# Mutating a nanobody against a DUF1036 domain-containing protein

The target was the DUF1036 domain-containing protein from *Nonomuraea fuscirosea*.

Target sequence: MTLWLANRTSSRVAAAITFADRSLCGGEGGDYHVRGWWNIDPGVRIQVDSRDLADVGRFWYSHGHSVTGETAPSGFQYACPPQRFDRCWLIWSSDGIPRFFKEHVVTGDDLTIDFTQAG

Starting nanobody, numbered sequentially along the chain: QVQLQESGGGLVQPGGSLRLSCTASESISYFDYVGWYRQISGKERELVARIFIGNGRTDYSDSVKGRFTITRDNTKNTVYLQMNSLKRGDTAVYYCNAFWFSDDRMRNIWGQGTQVTVSS

The predicted pose of the binder on its target:
Amino acid sequence: MTLWLANRTSSRVAAAITFADRSLCGGEGGDYHVRGWWNIDPGVRIQVDSRDLADVGRFWYSHGHSVTGETAPSGFQYACPPQRFDRCWLIWSSDGIPRFFKEHVVTGDDLTIDFTQAG
Amino acid sequence: QVQLQESGGGLVQPGGSLRLSCTASESISYFDYVGWYRQISGKERELVARIFIGNGRTDYSDSVKGRFTITRDNTKNTVYLQMNSLKRGDTAVYYCNAFWFSDDRMRNIWGQGTQVTVSS
Repeated sequence: MTLWLANRTSSRVAAAITFADRSLCGGEGGDYHVRGWWNIDPGVRIQVDSRDLADVGRFWYSHGHSVTGETAPSGFQYACPPQRFDRCWLIWSSDGIPRFFKEHVVTGDDLTIDFTQAG
Repeated sequence: QVQLQESGGGLVQPGGSLRLSCTASESISYFDYVGWYRQISGKERELVARIFIGNGRTDYSDSVKGRFTITRDNTKNTVYLQMNSLKRGDTAVYYCNAFWFSDDRMRNIWGQGTQVTVSS
């Protein structure tokens, strides 16, 4: 009933996740929460959300990068700070590094997002 | 499908000016924002400026603040980027992007890009 991030690459991945959160990010925040960083060693998977994903929202967005580049260098862009962050999608800061977020559609209670080599 | 048409790119000397236009094939009123991004050779595409269609709020990158101005004309479905005091470091392909939410889903479209070259 949870969200898992799995590093299927040979390098450490820094990951960020975007998900619906109208209570914290309503109005000018765009109803979406964006959070990073989870640092995931090669071959490891971690649980990043224990909620029933259907209760949160149907659309989740993920970013991952390593020393070799972004795992999915297309999609929706957010300027991510280099340090740990917790922000709303439409609230942007000029100090961020542009990073791509890939869409995931939730069809059940669980989702595993696999980070693979940049294509 | 809505499409974006960019124009106004070209070659200009340092200190010069250009005005980019981004025209949508239909009303822009449902977009959350329209923005200009650029891709400097060898780097990732980055936001330069965006304008929120509903309330006119603007965001600018630090590298262009004070030199570039983004504006909109809703009656022409067009967003403009006025680029003044151009520098060699502004050389890039400039892309128009429109972003909105539909059914709690993120949506966007990109234009084809227009080259801006600042060279003497």

All structures and outcomes here were computed, and none was confirmed by experiment.

## Round 1: Phe99Ile

Phe99Ile drew a prediction of far worse binding than the starting design. In the binder's CDR3, Phe99 had packed against target Phe76, Trp89 and Leu90, whereas the variant could not be placed reliably. Isoleucine is also hydrophobic, so this patch probably needed the reach or flat face of the ring.

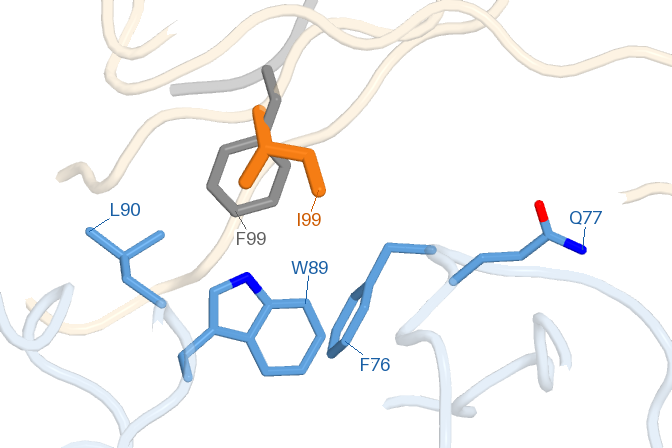
Phe99Ile beside target Phe76, Trp89 and Leu90, with the old side chain gray, the new one orange and target residues blue. Only one of the repeated predictions is pictured each time, with dashes for its possible hydrogen bonds; some don't hold up in repeat predictions, and the text doesn't count them.

## Round 2: Arg57Asn + Asp59Val + Arg105Asn

Introduced into the starting binder, Arg57Asn + Asp59Val + Arg105Asn was a large setback for predicted binding. In CDR2, Arg57 had made a salt bridge with target Glu28 and a hydrogen bond to the target's Leu90 backbone, while Asp59 lay against target Trp92. In CDR3, Arg105 had rested on target Phe59 and formed a salt bridge with target Glu103. No dependable complex emerged. Removing two charge pairs was a plausible cause, although no mutation was isolated.

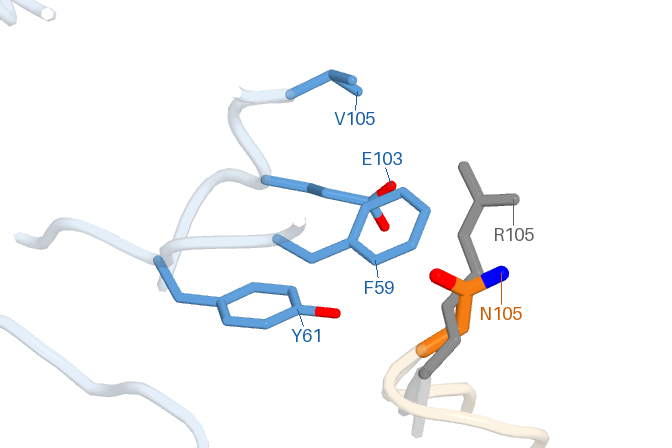
Arg105Asn with target Phe59, Tyr61 and Glu103.

## Round 3: Asp103Gly + Met106Leu

Against the target, Asp103Gly + Met106Leu made for a far worse predicted binder. In CDR3, Asp103 had only grazed target Phe59, but Met106 had nestled among target Tyr32, Tyr61, Phe76 and Trp89, with a backbone hydrogen bond to Tyr61. The variant's placement was uncertain. Branched leucine may have fitted this aromatic pocket poorly, or glycine may have loosened the loop.

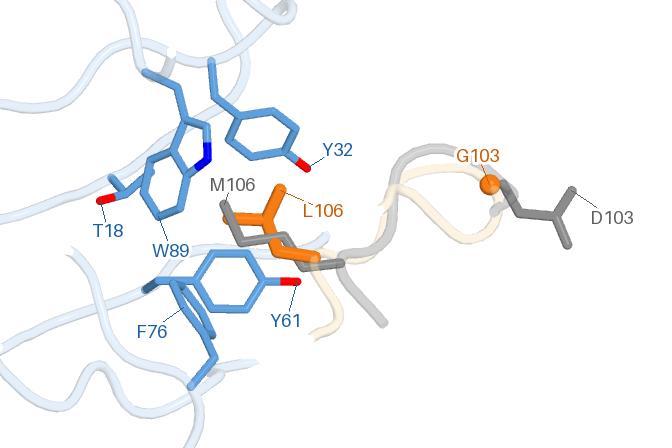
Asp103Gly + Met106Leu with target Tyr32, Tyr61, Phe76 and Trp89.

## Round 4: Arg50Glu

Modelling Arg50Glu suggested much poorer binding to the target. Arg50 in CDR2 had donated a hydrogen bond to the backbone of target Leu90, and the variant found no convincing position. Glutamate cannot donate that bond, and its reversed charge may also have been unwelcome.

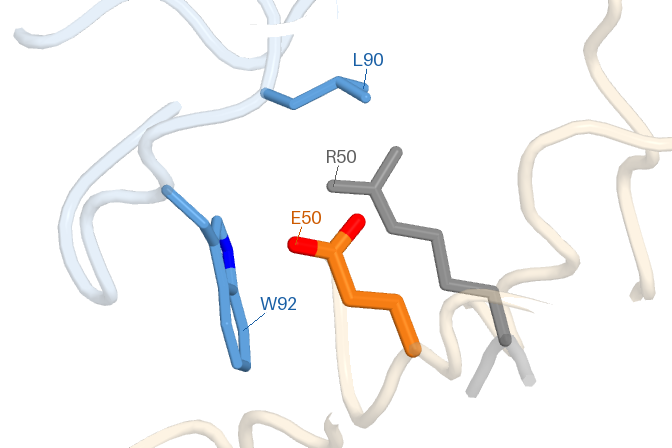
Arg50Glu with target Leu90 and Trp92.

## Round 5: Asn55His + Met106Phe

The interaction made by the Asn55His + Met106Phe variant lost much predicted strength against the running best. Asn55 in CDR2 had merely brushed target Glu28, whereas Met106 had occupied the target's aromatic pocket. The new contacts could not be trusted. A pocket suited to slender, flexible methionine would fit both this result and round 3, but each included a second mutation.

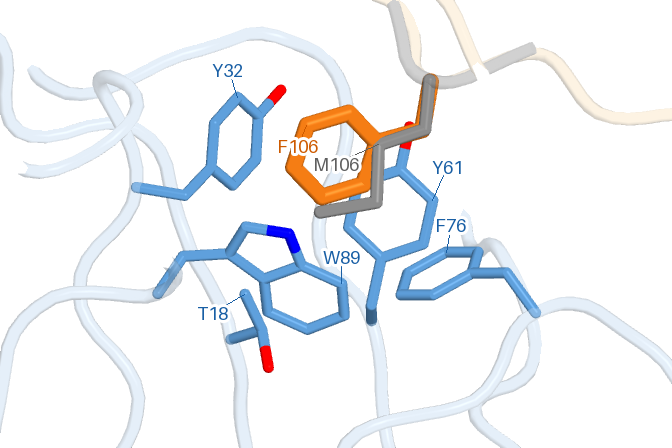
Met106Phe with target Tyr32, Tyr61, Phe76 and Trp89.

## Round 6: Arg50Val + Asn55Tyr

For Arg50Val + Asn55Tyr, the computed call was worse binding. Within CDR2, Tyr55 gained packing against target Glu28, but Val50 gave up the hydrogen bond to target Leu90 and scarcely reached target Trp92. Binder Arg45 and Asp62 also lost hydrogen bonds to target Gln77 and Ser94, respectively, and binder Asp59 lost its packing against Trp92. The new contact apparently could not repay these losses.

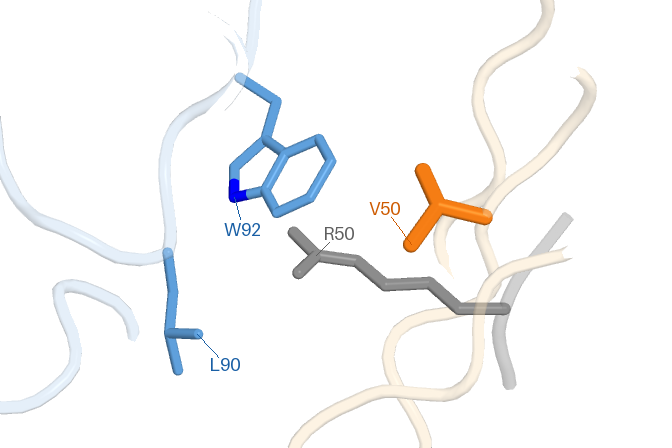
Arg50Val with target Leu90 and Trp92.

## Round 7: Tyr30Ser

Introduced into this binder, Tyr30Ser was an improvement for predicted binding and became the running best. Neither residue at this CDR1 position made a consistent target contact. In the framework, Tyr37 stopped packing against target Gln77, and Glu44 no longer lay near target Glu70. Less repulsion between the glutamates may have helped, but contacts at the mutated site did not explain the gain.

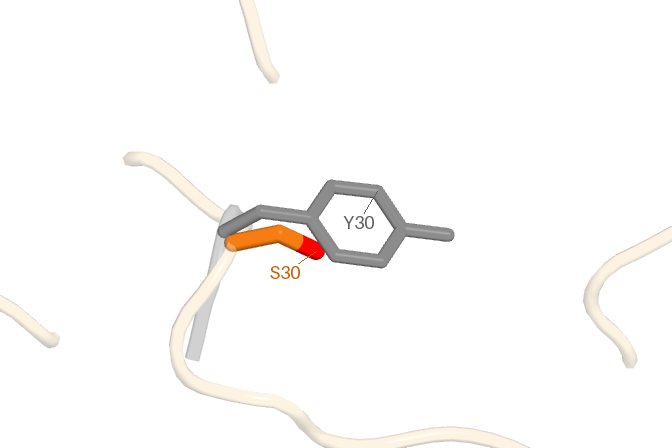
Tyr30Ser, with no target residue near enough to draw.

## Round 8: Phe101Leu + Asp104Ala + Arg105Pro

Against the target, Phe101Leu + Asp104Ala + Arg105Pro made for a far worse predicted binder than the Ser30 design. In CDR3, Phe101 had lain against target Gly30, Tyr32 and Leu90. Asp104 had formed a salt bridge with target Arg22 and a backbone hydrogen bond to target Tyr32. No reliable arrangement remained. The mutations removed a ring and two paired charges, and proline may also have distorted the loop.

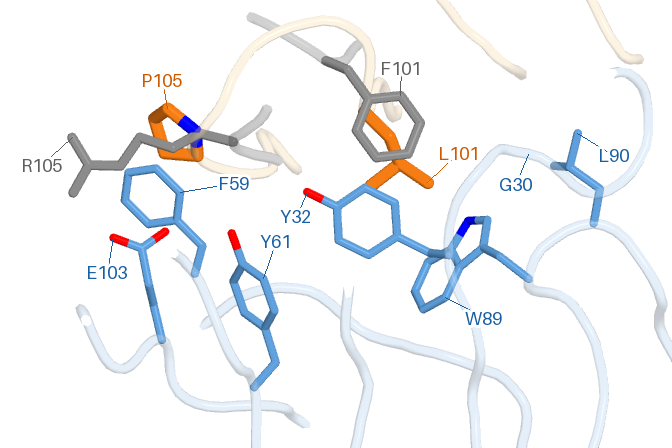
Phe101Leu + Arg105Pro with target Tyr32, Phe59, Leu90 and Glu103.

## Round 9: Asp104Gln + Arg105Glu

Modelling Asp104Gln + Arg105Glu suggested much poorer binding. These CDR3 neighbors had paired with target Arg22 and Glu103, and the variant had no well-defined placement. Glutamine removed one charge partner, while glutamate would face a like charge, so lost charge complementarity was a likely explanation.

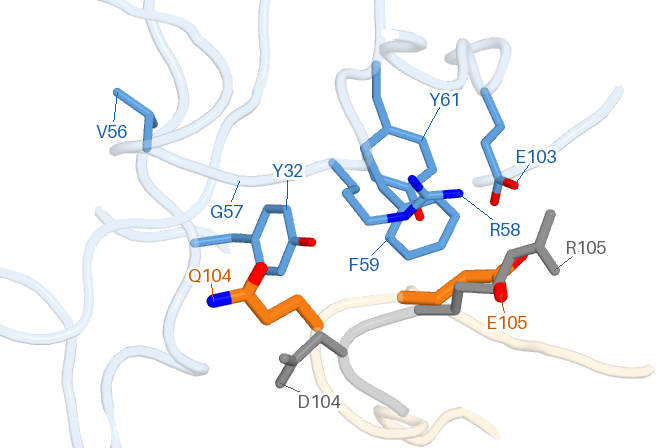
Asp104Gln + Arg105Glu with target Tyr32, Phe59 and Glu103.

## Round 10: Phe101Ile

The interaction made by the Phe101Ile variant kept roughly the predicted strength of the running best, and the mutation was not carried forward. Ile101 still packed against target Gly30 and Tyr32 but no longer against Leu90, while binder Tyr37 regained target Gln77. Unlike position 99, this CDR3 site seemed able to do without a ring.

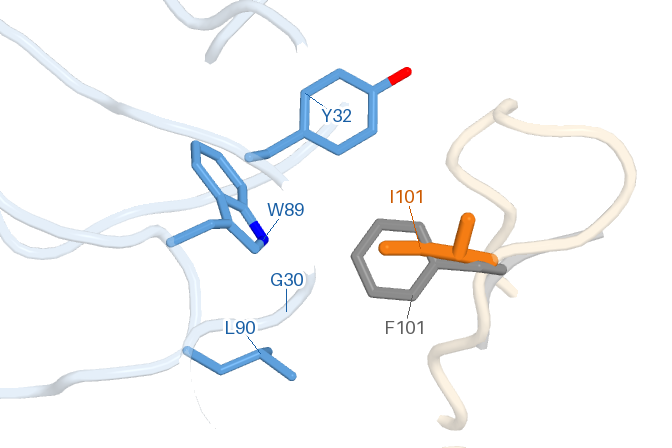
Phe101Ile with target Gly30, Tyr32 and Leu90.

## Round 11: Arg50Leu + Arg105Ile

For Arg50Leu + Arg105Ile, the computed call was far worse binding. The arginines had engaged the target's Leu90 backbone and Glu103 side chain, respectively, and the new complex was too uncertain to interpret. Hydrocarbon side chains can supply neither polar interaction, which probably contributed.

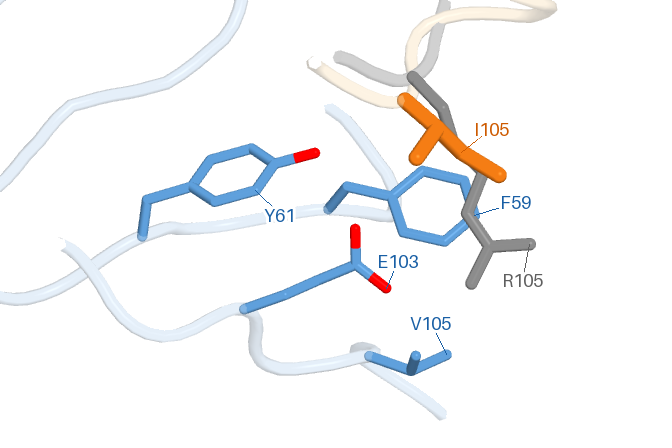
Arg105Ile with target Phe59, Tyr61 and Glu103.

## Round 12: Tyr33Lys + Arg105Lys

Introduced into this binder, Tyr33Lys + Arg105Lys was a major setback for predicted binding. Tyr33 in CDR1 had packed against target Leu90, and the variant lacked a credible fit. Lysine kept the charge at binder position 105 but may have missed arginine's flat, far-reaching tip. Equally, a charge beside hydrophobic Leu90 could have caused the loss.

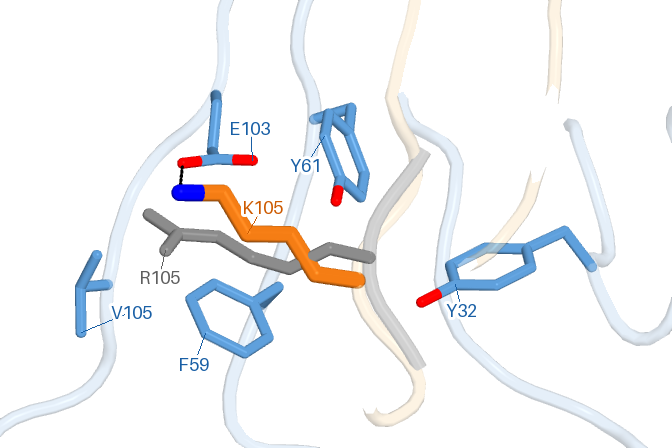
Arg105Lys with target Phe59, Tyr61 and Glu103.

## Round 13: Asp59Glu + Arg105Ile + Arg107Leu

Against the target, Asp59Glu + Arg105Ile + Arg107Leu made for a much worse predicted binder. In the running best, Asp59 and CDR3 Arg107 had only skimmed target Trp92 and Phe76, respectively. The variant could not be positioned with confidence. Losing the Arg105 salt bridge was the likeliest cause, though the mutations were not separated.

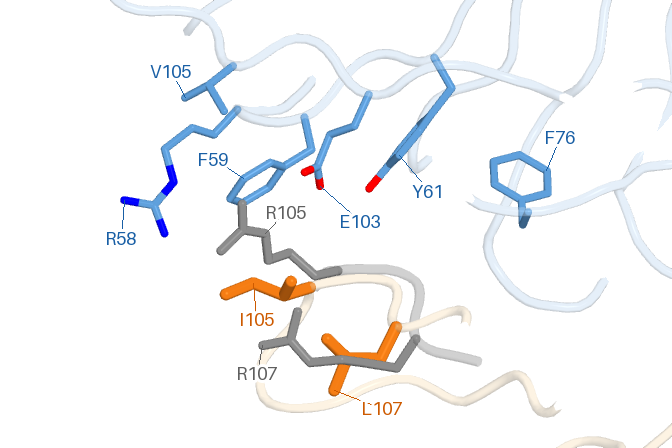
Arg105Ile + Arg107Leu with target Phe59, Phe76 and Glu103.

## Round 14: Arg105Tyr

Modelling Arg105Tyr suggested far poorer binding. No dependable contacts replaced those with target Phe59 and Glu103, and this time the binder's position 105 had changed alone. Tyrosine could in principle pack against phenylalanine but cannot form the salt bridge, supporting a need for arginine's charge, shape or both.

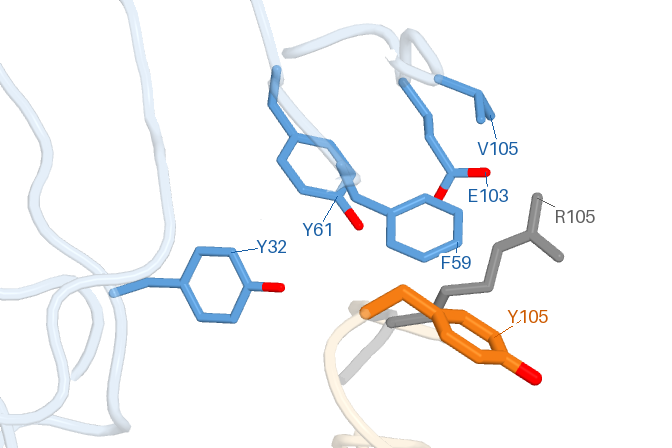
Arg105Tyr with target Phe59, Tyr61 and Glu103.

## Round 15: Phe101Ile + Arg107Gln + Asn108Gln

The interaction made by the Phe101Ile + Arg107Gln + Asn108Gln variant gained predicted strength over the running best, and all three CDR3 mutations were kept alongside Ser30. Ile101 packed only against target Tyr32, and Gln107, like arginine, hardly met target Phe76. Gln108 retained asparagine's packing against Phe76 and added a hydrogen bond to the target's Gly75 backbone. Since Phe101Ile alone had been neutral, the longer reach of Gln108 was a plausible explanation, but it was not isolated.

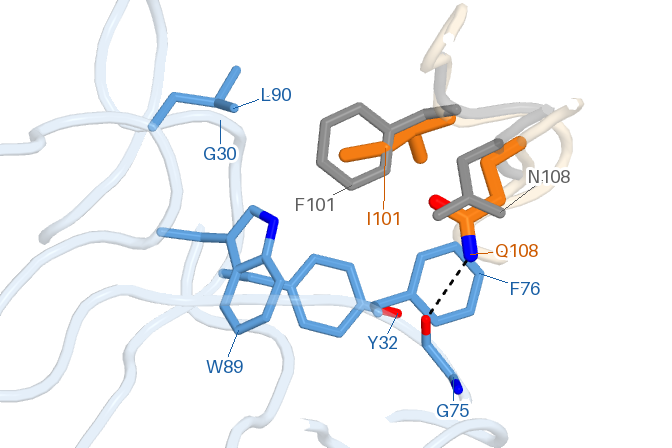
Phe101Ile + Asn108Gln with target Tyr32, Gly75 and Phe76.

## Round 16: Arg57Phe + Ile101Gly + Arg105Val

For Arg57Phe + Ile101Gly + Arg105Val, the computed call was far worse binding than the new running best. The mutations removed the charge partners of target Glu28 and Glu103, along with the side chain lying against target Tyr32. No trustworthy complex resulted, and any of these losses could have contributed.

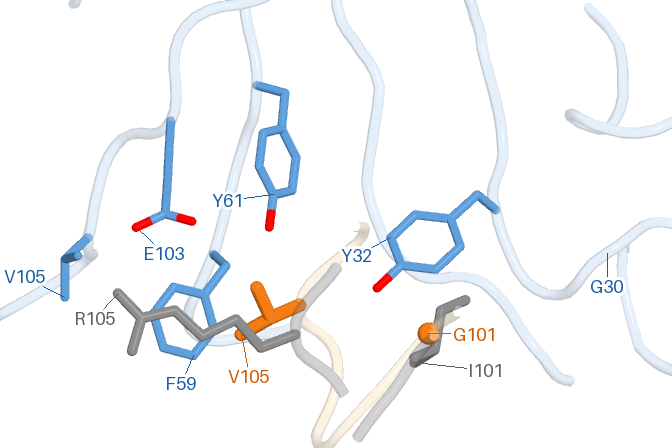
Ile101Gly + Arg105Val with target Tyr32, Phe59 and Glu103.

## Round 17: Arg57Tyr + Ile101Leu + Gln108Met

Introduced into this binder, Arg57Tyr + Ile101Leu + Gln108Met was a large setback for predicted binding. Tyr57 packed against target Glu28 but lacked arginine's salt bridge and its hydrogen bond to target Leu90. Leu101 met target Asp31 as well as Tyr32. Met108 stayed against target Phe76 without the Gly75 hydrogen bond. Elsewhere, binder Arg50 gained packing against target Trp92, and binder Arg45 lost its bond to target Gln77. Extra packing apparently did not make up for the polar contacts.

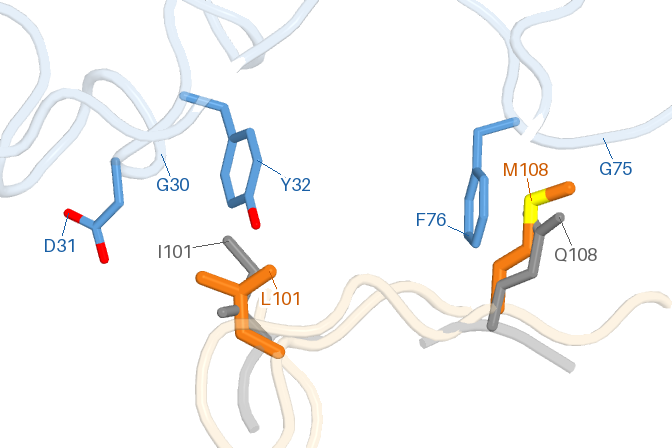
Ile101Leu + Gln108Met with target Asp31, Tyr32, Gly75 and Phe76.

## Round 18: Asp32Asn + Ile101Tyr

Against the target, Asp32Asn + Ile101Tyr made for a better predicted binder, and both mutations were kept. Tyr101 preserved the packing against target Tyr32, added packing against target Gly30 and hydrogen-bonded to that glycine's backbone. A ring bearing a hydroxyl seemed well suited there. Neither Asp32 nor Asn32 in CDR1 contacted the target consistently, although removing the charge could have helped indirectly.

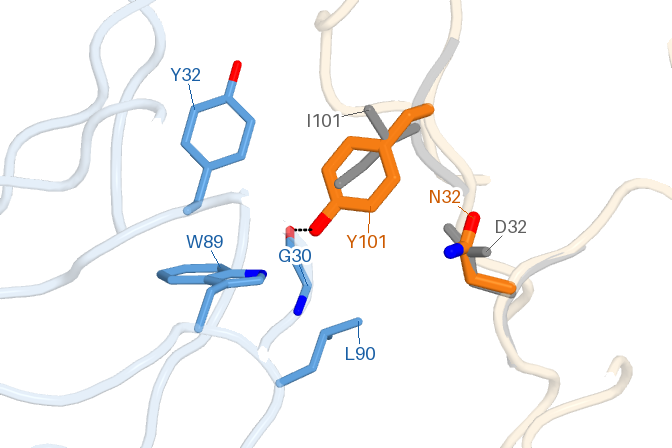
Asp32Asn + Ile101Tyr with target Gly30, Tyr32, Trp89 and Leu90.

## The resulting design

The overall best carried Tyr30Ser + Asp32Asn + Phe101Tyr + Arg107Gln + Asn108Gln. It was predicted to bind far better than the start, with a confidently modelled interface.

Final sequence: QVQLQESGGGLVQPGGSLRLSCTASESISSFNYVGWYRQISGKERELVARIFIGNGRTDYSDSVKGRFTITRDNTKNTVYLQMNSLKRGDTAVYYCNAFWYSDDRMQQIWGQGTQVTVSS

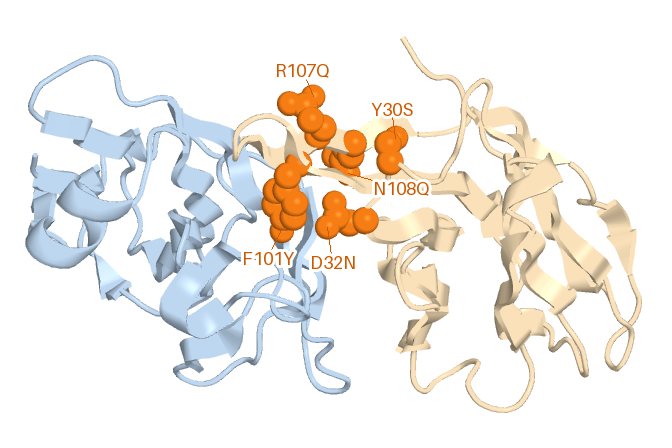
The whole final complex, with the target pale blue, the binder pale orange and side chains that differ from the start as orange spheres.

## What this target wanted from a binder

The predictions favored a CDR3 that combined hydrophobic packing with matched charges. Binder Phe99 and Met106 covered the target's aromatic patch, while Asp104 and Arg105 paired with target Arg22 and Glu103. In CDR2, they favored Arg50 and Arg57 as donors to the target's Leu90 backbone, with Arg57 also pairing with target Glu28. Binder Tyr33 and Phe52 added aromatic packing against Leu90. Single mutations supported Arg50, Phe99 and Arg105 directly, whereas the others rested on contacts or combined mutations.

The favored designs also reached the target's backbone through tyrosine at binder position 101 and glutamine at 108, and carried serine at 30 for unclear reasons. The predictions argued against replacing the ring at 99 with isoleucine and, less certainly, against branched or bulky residues at 106. Most consistently, they disfavored giving up the arginines at 50, 57 and 105, even in variants that gained packing.